Designing a minibinder against a PPC domain-containing protein

The target is a PPC domain-containing protein from unclassified Chlamydiota.

Target sequence: MYYSKCNLGFVLRIEIGEEIQEALRQFAEAVGLKGAFYHGIGALTQVELAFFCRDSKSYDRKFFNSEYELVSLIGNLSSVDGSYIPHTHVSLGDKHFHTFSGHLVRGVVSVTVEILIQTVDLHLTRKEDPVLQYKGLVSASRVHLKIDN

Starting binder: QEFFPPDAGLSVDDIFKRAYERFPDKMAEFDARSRGADPDDPRYRKMVRDHAAMVRAAREELREEARARRQ

Predicted starting complex, target first:
Amino acid sequence: MYYSKCNLGFVLRIEIGEEIQEALRQFAEAVGLKGAFYHGIGALTQVELAFFCRDSKSYDRKFFNSEYELVSLIGNLSSVDGSYIPHTHVSLGDKHFHTFSGHLVRGVVSVTVEILIQTVDLHLTRKEDPVLQYKGLVSASRVHLKIDN
Amino acid sequence: QEFFPPDAGLSVDDIFKRAYERFPDKMAEFDARSRGADPDDPRYRKMVRDHAAMVRAAREELREEARARRQ
Repeated sequence: MYYSKCNLGFVLRIEIGEEIQEALRQFAEAVGLKGAFYHGIGALTQVELAFFCRDSKSYDRKFFNSEYELVSLIGNLSSVDGSYIPHTHVSLGDKHFHTFSGHLVRGVVSVTVEILIQTVDLHLTRKEDPVLQYKGLVSASRVHLKIDN
Repeated sequence: QEFFPPDAGLSVDDIFKRAYERFPDKMAEFDARSRGADPDDPRYRKMVRDHAAMVRAAREELREEARARRQ
């Protein structure tokens, strides 16, 4: 993969055969990110998507093994115990121009993927939600809304 | 000069075929264990990273072969 520093953070190019989530982890390690949000476009194959099921507190997973347009990639990079965690959602287009989307478990670059990495001056981390058991971003401050009837 | 070289003639299928030829046991182990596994789970991180390295090595081997054929 290749990257260049810019005024917003970095422009990242992930190459053919690379898996996006591992590439994002390795990028974050190489540059020592505190945290980032990102968005991108490209082409993927060997895609696994997930949907969080609240009732079972688990993910339904589906594997898609054709070539797809990566219409949108959006996510953020946080860390827990020195390990980077990319949280990525994608929208994909097939050869019939149908669109499907979900939480990205993994996806292999079939041509190229181009990402703007927007760095933040915050140490982004996650904690497990005690009820839903998903790992959410930690809030540094909280807004207490007064609800009057 | 810093620019992205063309990958003419490469496909993901060729890269993964080569990775299986070079690392058959490790590639098969990843396929068997990655289903249902959370790739962000620390218990699987070494296996995920090793898989990425094997695929990258296969891609670089194919790139070098393509470069040699053009000479």

All structures and effects on binding described here are computed, not measured.

1. The replacements F4P, P6F and S34A together improve predicted engagement of the target. In the binder's N-terminal loop, P4 keeps the contact with target Y2 and trades packing against target R13 for a backbone hydrogen bond to it. F6 reaches target V111 and T112, where proline made no lasting contact, and binder F3 settles against target V11 and R13. Position 34, in helix 2, stays off the interface. The credit cannot be divided here, and all three are carried forward in the incumbent, the best design so far.

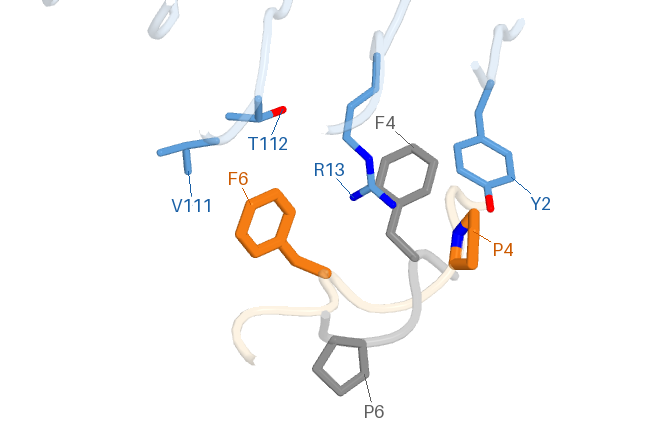
F4P and P6F near target Y2, R13, V111 and T112, with old side chains gray, new ones orange and target residues blue. The close-ups each come from a single predicted structure, whose polar contacts are dashed; the text counts only contacts that most of the models share.

2. Variant F6P is predicted to lower affinity. Restoring proline gives up target V111 and T112 for a glancing contact with target R13, and binder P39 and D40 lose contacts elsewhere. This isolates position 6, where the aromatic ring probably covers surface that proline cannot reach. F6 stays.

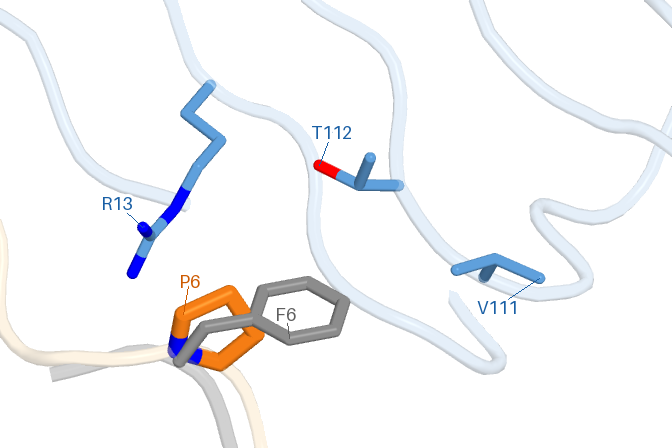
F6P with target R13, V111 and T112.

3. Modelled affinity after V48T, R56Q and R63K, all in helix 3, is sharply reduced. T48 only grazes target E22, against which valine was seated, and Q56 loses a faint contact with target Q26. K63 keeps the positive charge but not the salt bridge to target E15. That bridge is a plausible culprit, though the effects are not separated. The incumbent stands.

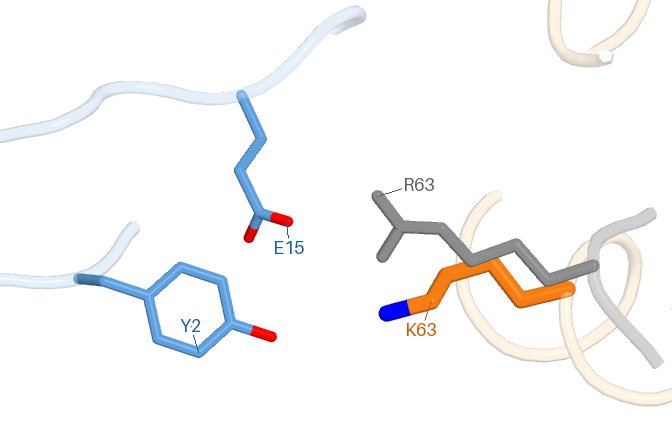
R63K with target Y2 and E15.

4. F3W makes essentially no difference to predicted engagement. The phenylalanine in this loop already lies across target Y2, Y3, S4, V11 and R13. Tryptophan keeps those contacts, adds target L12 and hydrogen-bonds to target S4, while binder Q1 loses its backbone bond to that serine. The gains and losses may cancel, and F3 is retained.

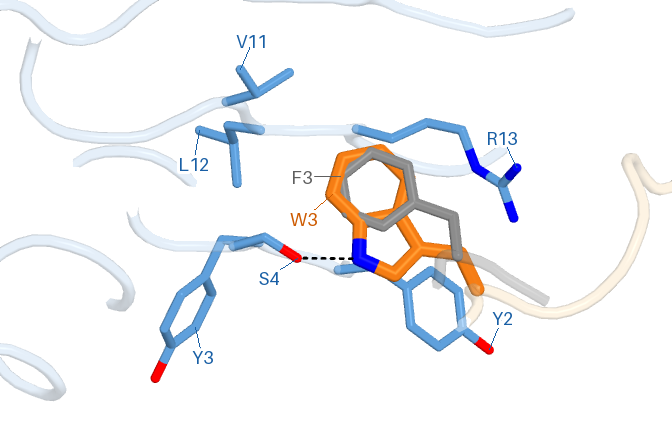
F3W with target Y2, Y3, S4, V11, L12 and R13.

5. Variant H51N preserves predicted affinity. Histidine and asparagine at this helix 3 position both just brush target R106, so there is apparently little to lose or gain between them. The incumbent keeps H51.

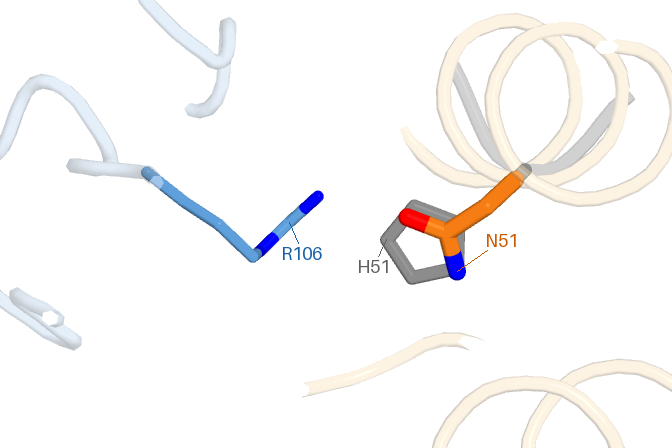
H51N with target R106.

6. Computed affinity after V48Y is about unchanged. The tyrosine leaves target E22 and makes only slight contact with target R106. Meanwhile binder R49 comes to lie against target E22, and binder R56 hydrogen-bonds to target Q26. These neighbours in helix 3 may compensate, which suggests that the valine's contact is dispensable. With no gain, V48 stays.

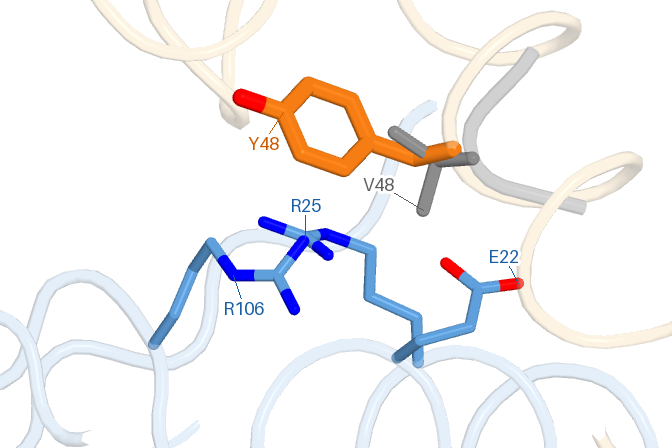
V48Y with target E22, R25 and R106.

7. R59K brings a loss in predicted engagement. From helix 3, the arginine rests against target E15, I16 and E18, forms salt bridges with both glutamates and hydrogen-bonds to the backbone of I16. Lysine keeps only the backbone bond. Charge alone seems insufficient: the broad guanidinium group can serve several acceptors in a way that lysine's amine here does not. R59 is kept.

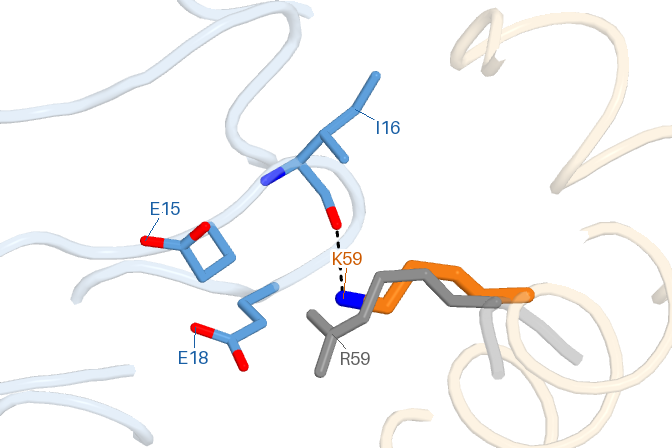
R59K with target E15, I16 and E18.

8. The variant carrying P5Q, S11P and R45Q is predicted to lower affinity greatly. Binder loop positions 5 and 11 remain marginal, skimming target R13 and I16 respectively. In helix 3, Q45 escapes the like-charge approach to target R25, but forfeits packing against it and a salt bridge to target E29. Binder D40 also loses its bridge to target R25. Either those losses or the relocated loop proline could be responsible, and the variant is set aside.

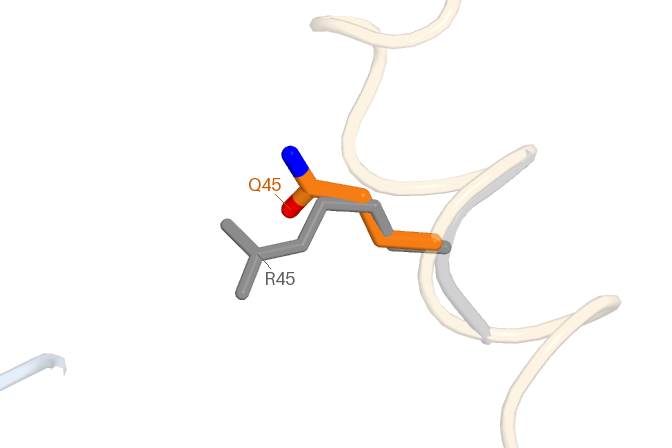
R45Q, with the old binder laid onto the new pose and no target residue close enough to draw.

9. Predicted affinity after F3I, F30W and R59I falls steeply, and the binder shifts on the target. I3 retains only target R13 from the strand surface that phenylalanine covered. In helix 2, W30 leaves target R106 for target V108 and a hydrogen bond to target Q46. I59 cannot form the salt bridges to target E15 and E18. With so much disturbed, no single replacement can be blamed, and none is kept.

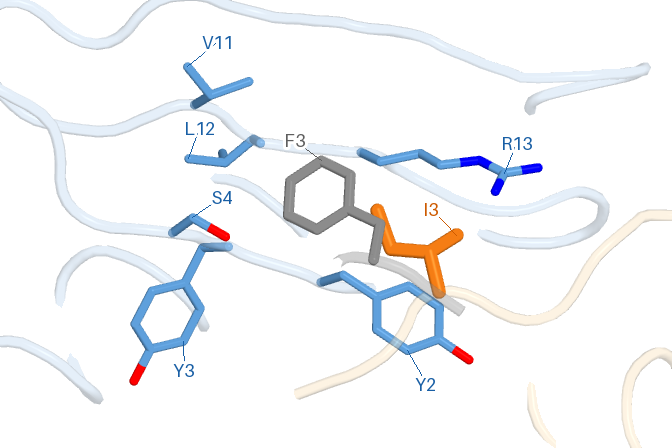
F3I with target Y2, Y3, S4, V11, L12 and R13.

10. A52M improves predicted engagement. The alanine in helix 3 hardly reached target E22 and Q26, whereas methionine lies against target E18, E19, E22 and A23. Although this patch is acidic, the methylene groups of the glutamates and the alanine methyl offer nonpolar surface, which a flexible, uncharged side chain probably fits well. Binder R56 also gains a salt bridge to target E18. This variant becomes the incumbent.

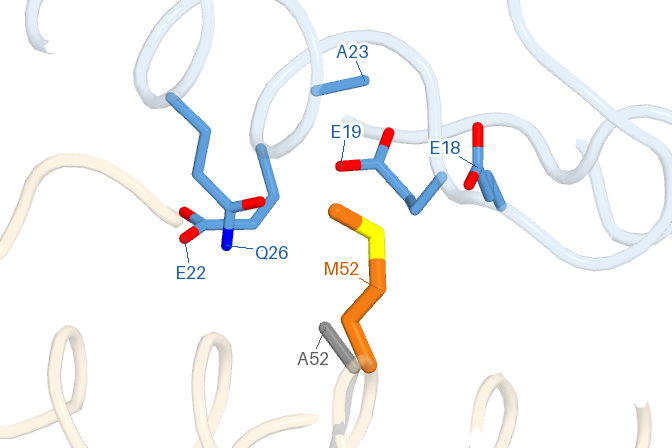
A52M with target E18, E19, E22, A23 and Q26.

11. Variant F30Y is computed to lower affinity. The phenylalanine in helix 2 sits against target R106, and tyrosine largely loses that contact. A new backbone hydrogen bond from binder A37 to the same arginine does not make up the difference. The added hydroxyl may keep the ring from seating properly, so F30 remains.

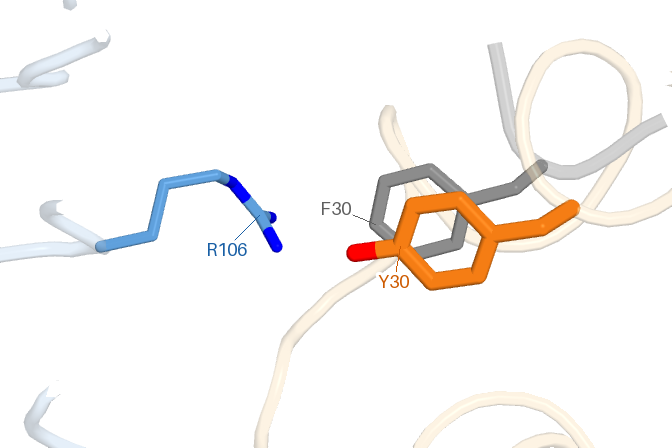
F30Y with target R106.

12. Modelled affinity after L10K, S11E and V55A is greatly reduced. In the loop before helix 1, K10 loses a light contact with target I16, while E11 gains a firmer one. In helix 3, A55 draws back from target G17, whose exposed backbone the valine covered. Binder F3 also loses target Y2 and Y3. Poorer nonpolar packing may account for the drop, but its source is unresolved. The incumbent is unchanged.

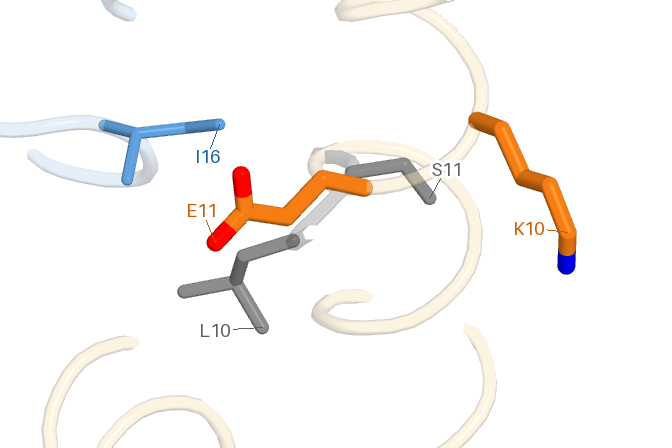
S11E and L10K with target I16.

13. Together, D13E, V48A and M52G cause a loss in predicted engagement. Position 13, in helix 1, makes no lasting contact either way, and A48 only grazes target E22. G52 gives up the whole patch that methionine covered, and binder R56 loses its bridge to target E18. Given the earlier gain from A52M, position 52 is the likeliest cause, and glycine may also loosen the helix. The variant is dropped.

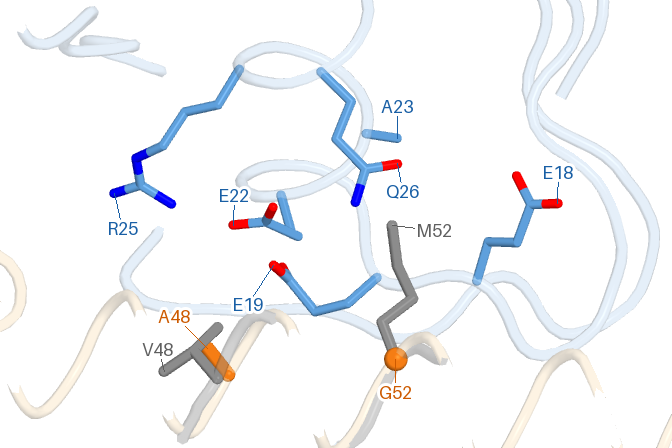
M52G and V48A with target E18, E19, E22, A23, R25 and Q26.

14. Variant K17A leaves predicted affinity about where it was. Neither side chain at this helix 1 position holds a contact with the target, and a new hydrogen bond from binder R45 to target S83 brings no evident benefit. K17 stays.

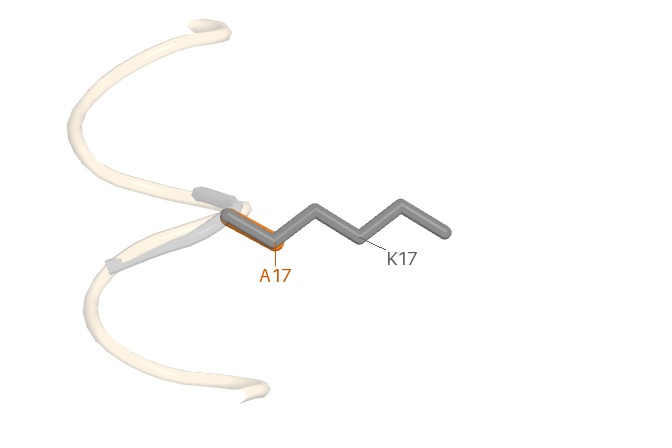
K17A, with no target residue close enough to draw.

15. Computed affinity after R63L is sharply reduced. Leucine cannot replace the salt bridge from helix 3 to target E15 and finds no other partner. Binder R59 also loses its hydrogen bond to the backbone of target I16, and binder D40 its bridge to target R25. This single replacement suggests that R63 helps hold the wider interface in place, consistent with the earlier variant containing R63K. The arginine is retained.

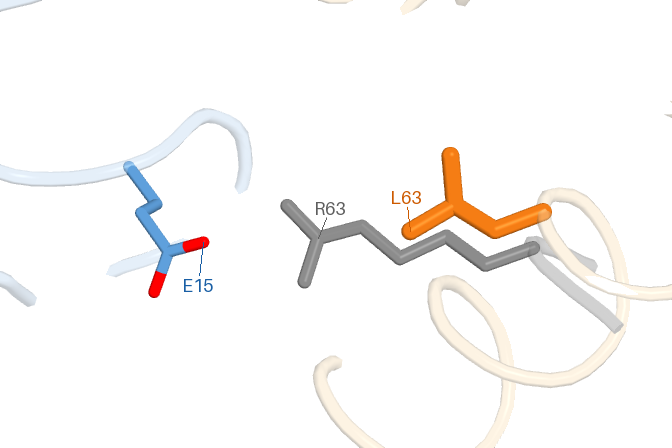
R63L with target E15.

16. G9D, L10V and R59A together produce a large loss in predicted engagement. The loop replacements change little directly: position 9 stays off the target, and position 10 still skims target I16. A59, however, abandons all of the arginine's interactions with target E15, I16 and E18. That fits the other losses at position 59, although removing the loop glycine could contribute. None is carried forward.

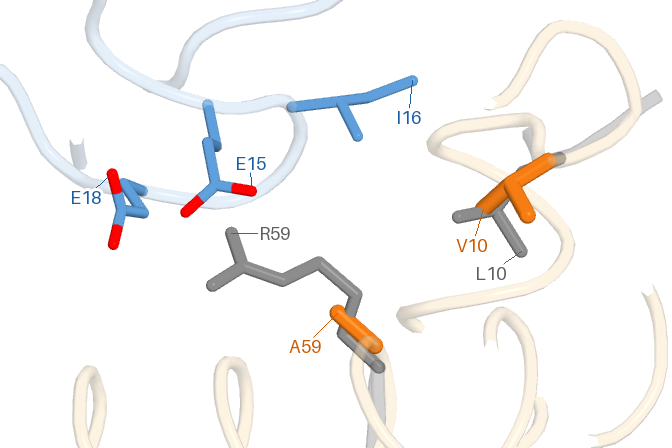
R59A and L10V with target E15, I16 and E18.

17. Variant M52R is predicted to lower affinity greatly. The new contacts do not readily explain this, since arginine lies against target E18, E22, A23 and Q26, with a salt bridge to E18 and a hydrogen bond to Q26. It does lose target E19, and binder R56 loses its own bridge to target E18. Another positive charge among binder R49, R56 and R59 may simply compete for the same glutamates. M52 stays.

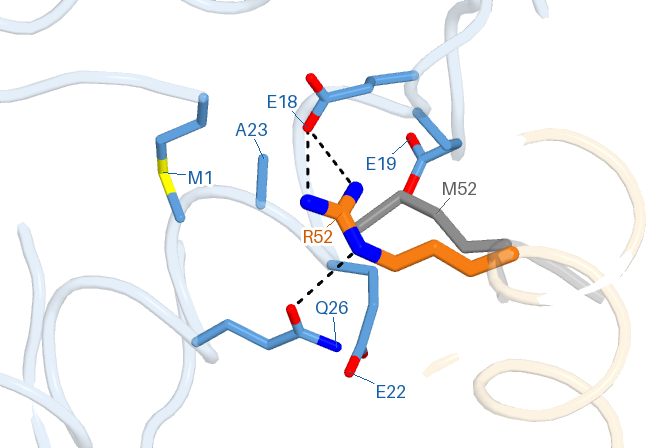
M52R with target M1, E18, E19, E22, A23 and Q26.

The best design overall is variant 10, carrying F4P, P6F, S34A and A52M. It is predicted to bind far better than the starting design, with a confidently modelled interface.

Final binder: QEFPPFDAGLSVDDIFKRAYERFPDKMAEFDARARGADPDDPRYRKMVRDHMAMVRAAREELREEARARRQ

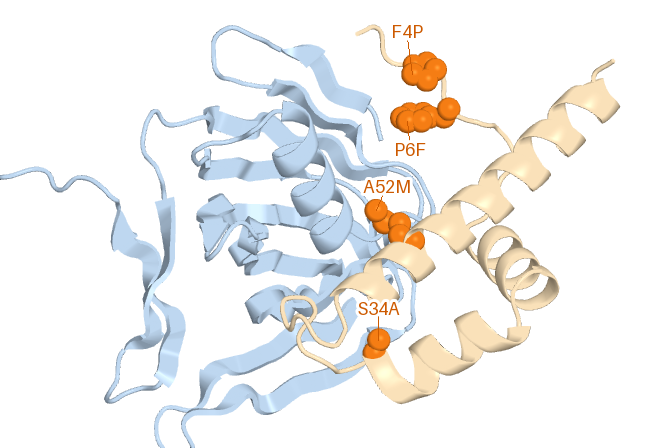
The final complex, with the target pale blue, the binder pale orange and side chains that differ from the start as orange spheres.

The predictions favor a binder whose helix 3 meets the target's acidic surface with well-placed arginines. Binder R59 spans target E15 and E18 and bonds to the I16 backbone, while binder R63 pairs with target E15. Binder R49 and R56 add salt bridges, though neither was tested alone. Among these charges, position 52 does best with uncharged methionine, lying across target E18, E19, E22 and A23.

Elsewhere the predictions favor aromatic rings: phenylalanine or tryptophan at binder position 3 over the target's N-terminal strands, phenylalanine at 6 beside target T112, and phenylalanine at 30 against target R106. Binder positions 17, 48 and 51 tolerate the single replacements tried. They argue against lysine at 59, leucine at 63, proline at 6, tyrosine at 30 and arginine at 52, where even an apparently complementary charge lowers predicted affinity.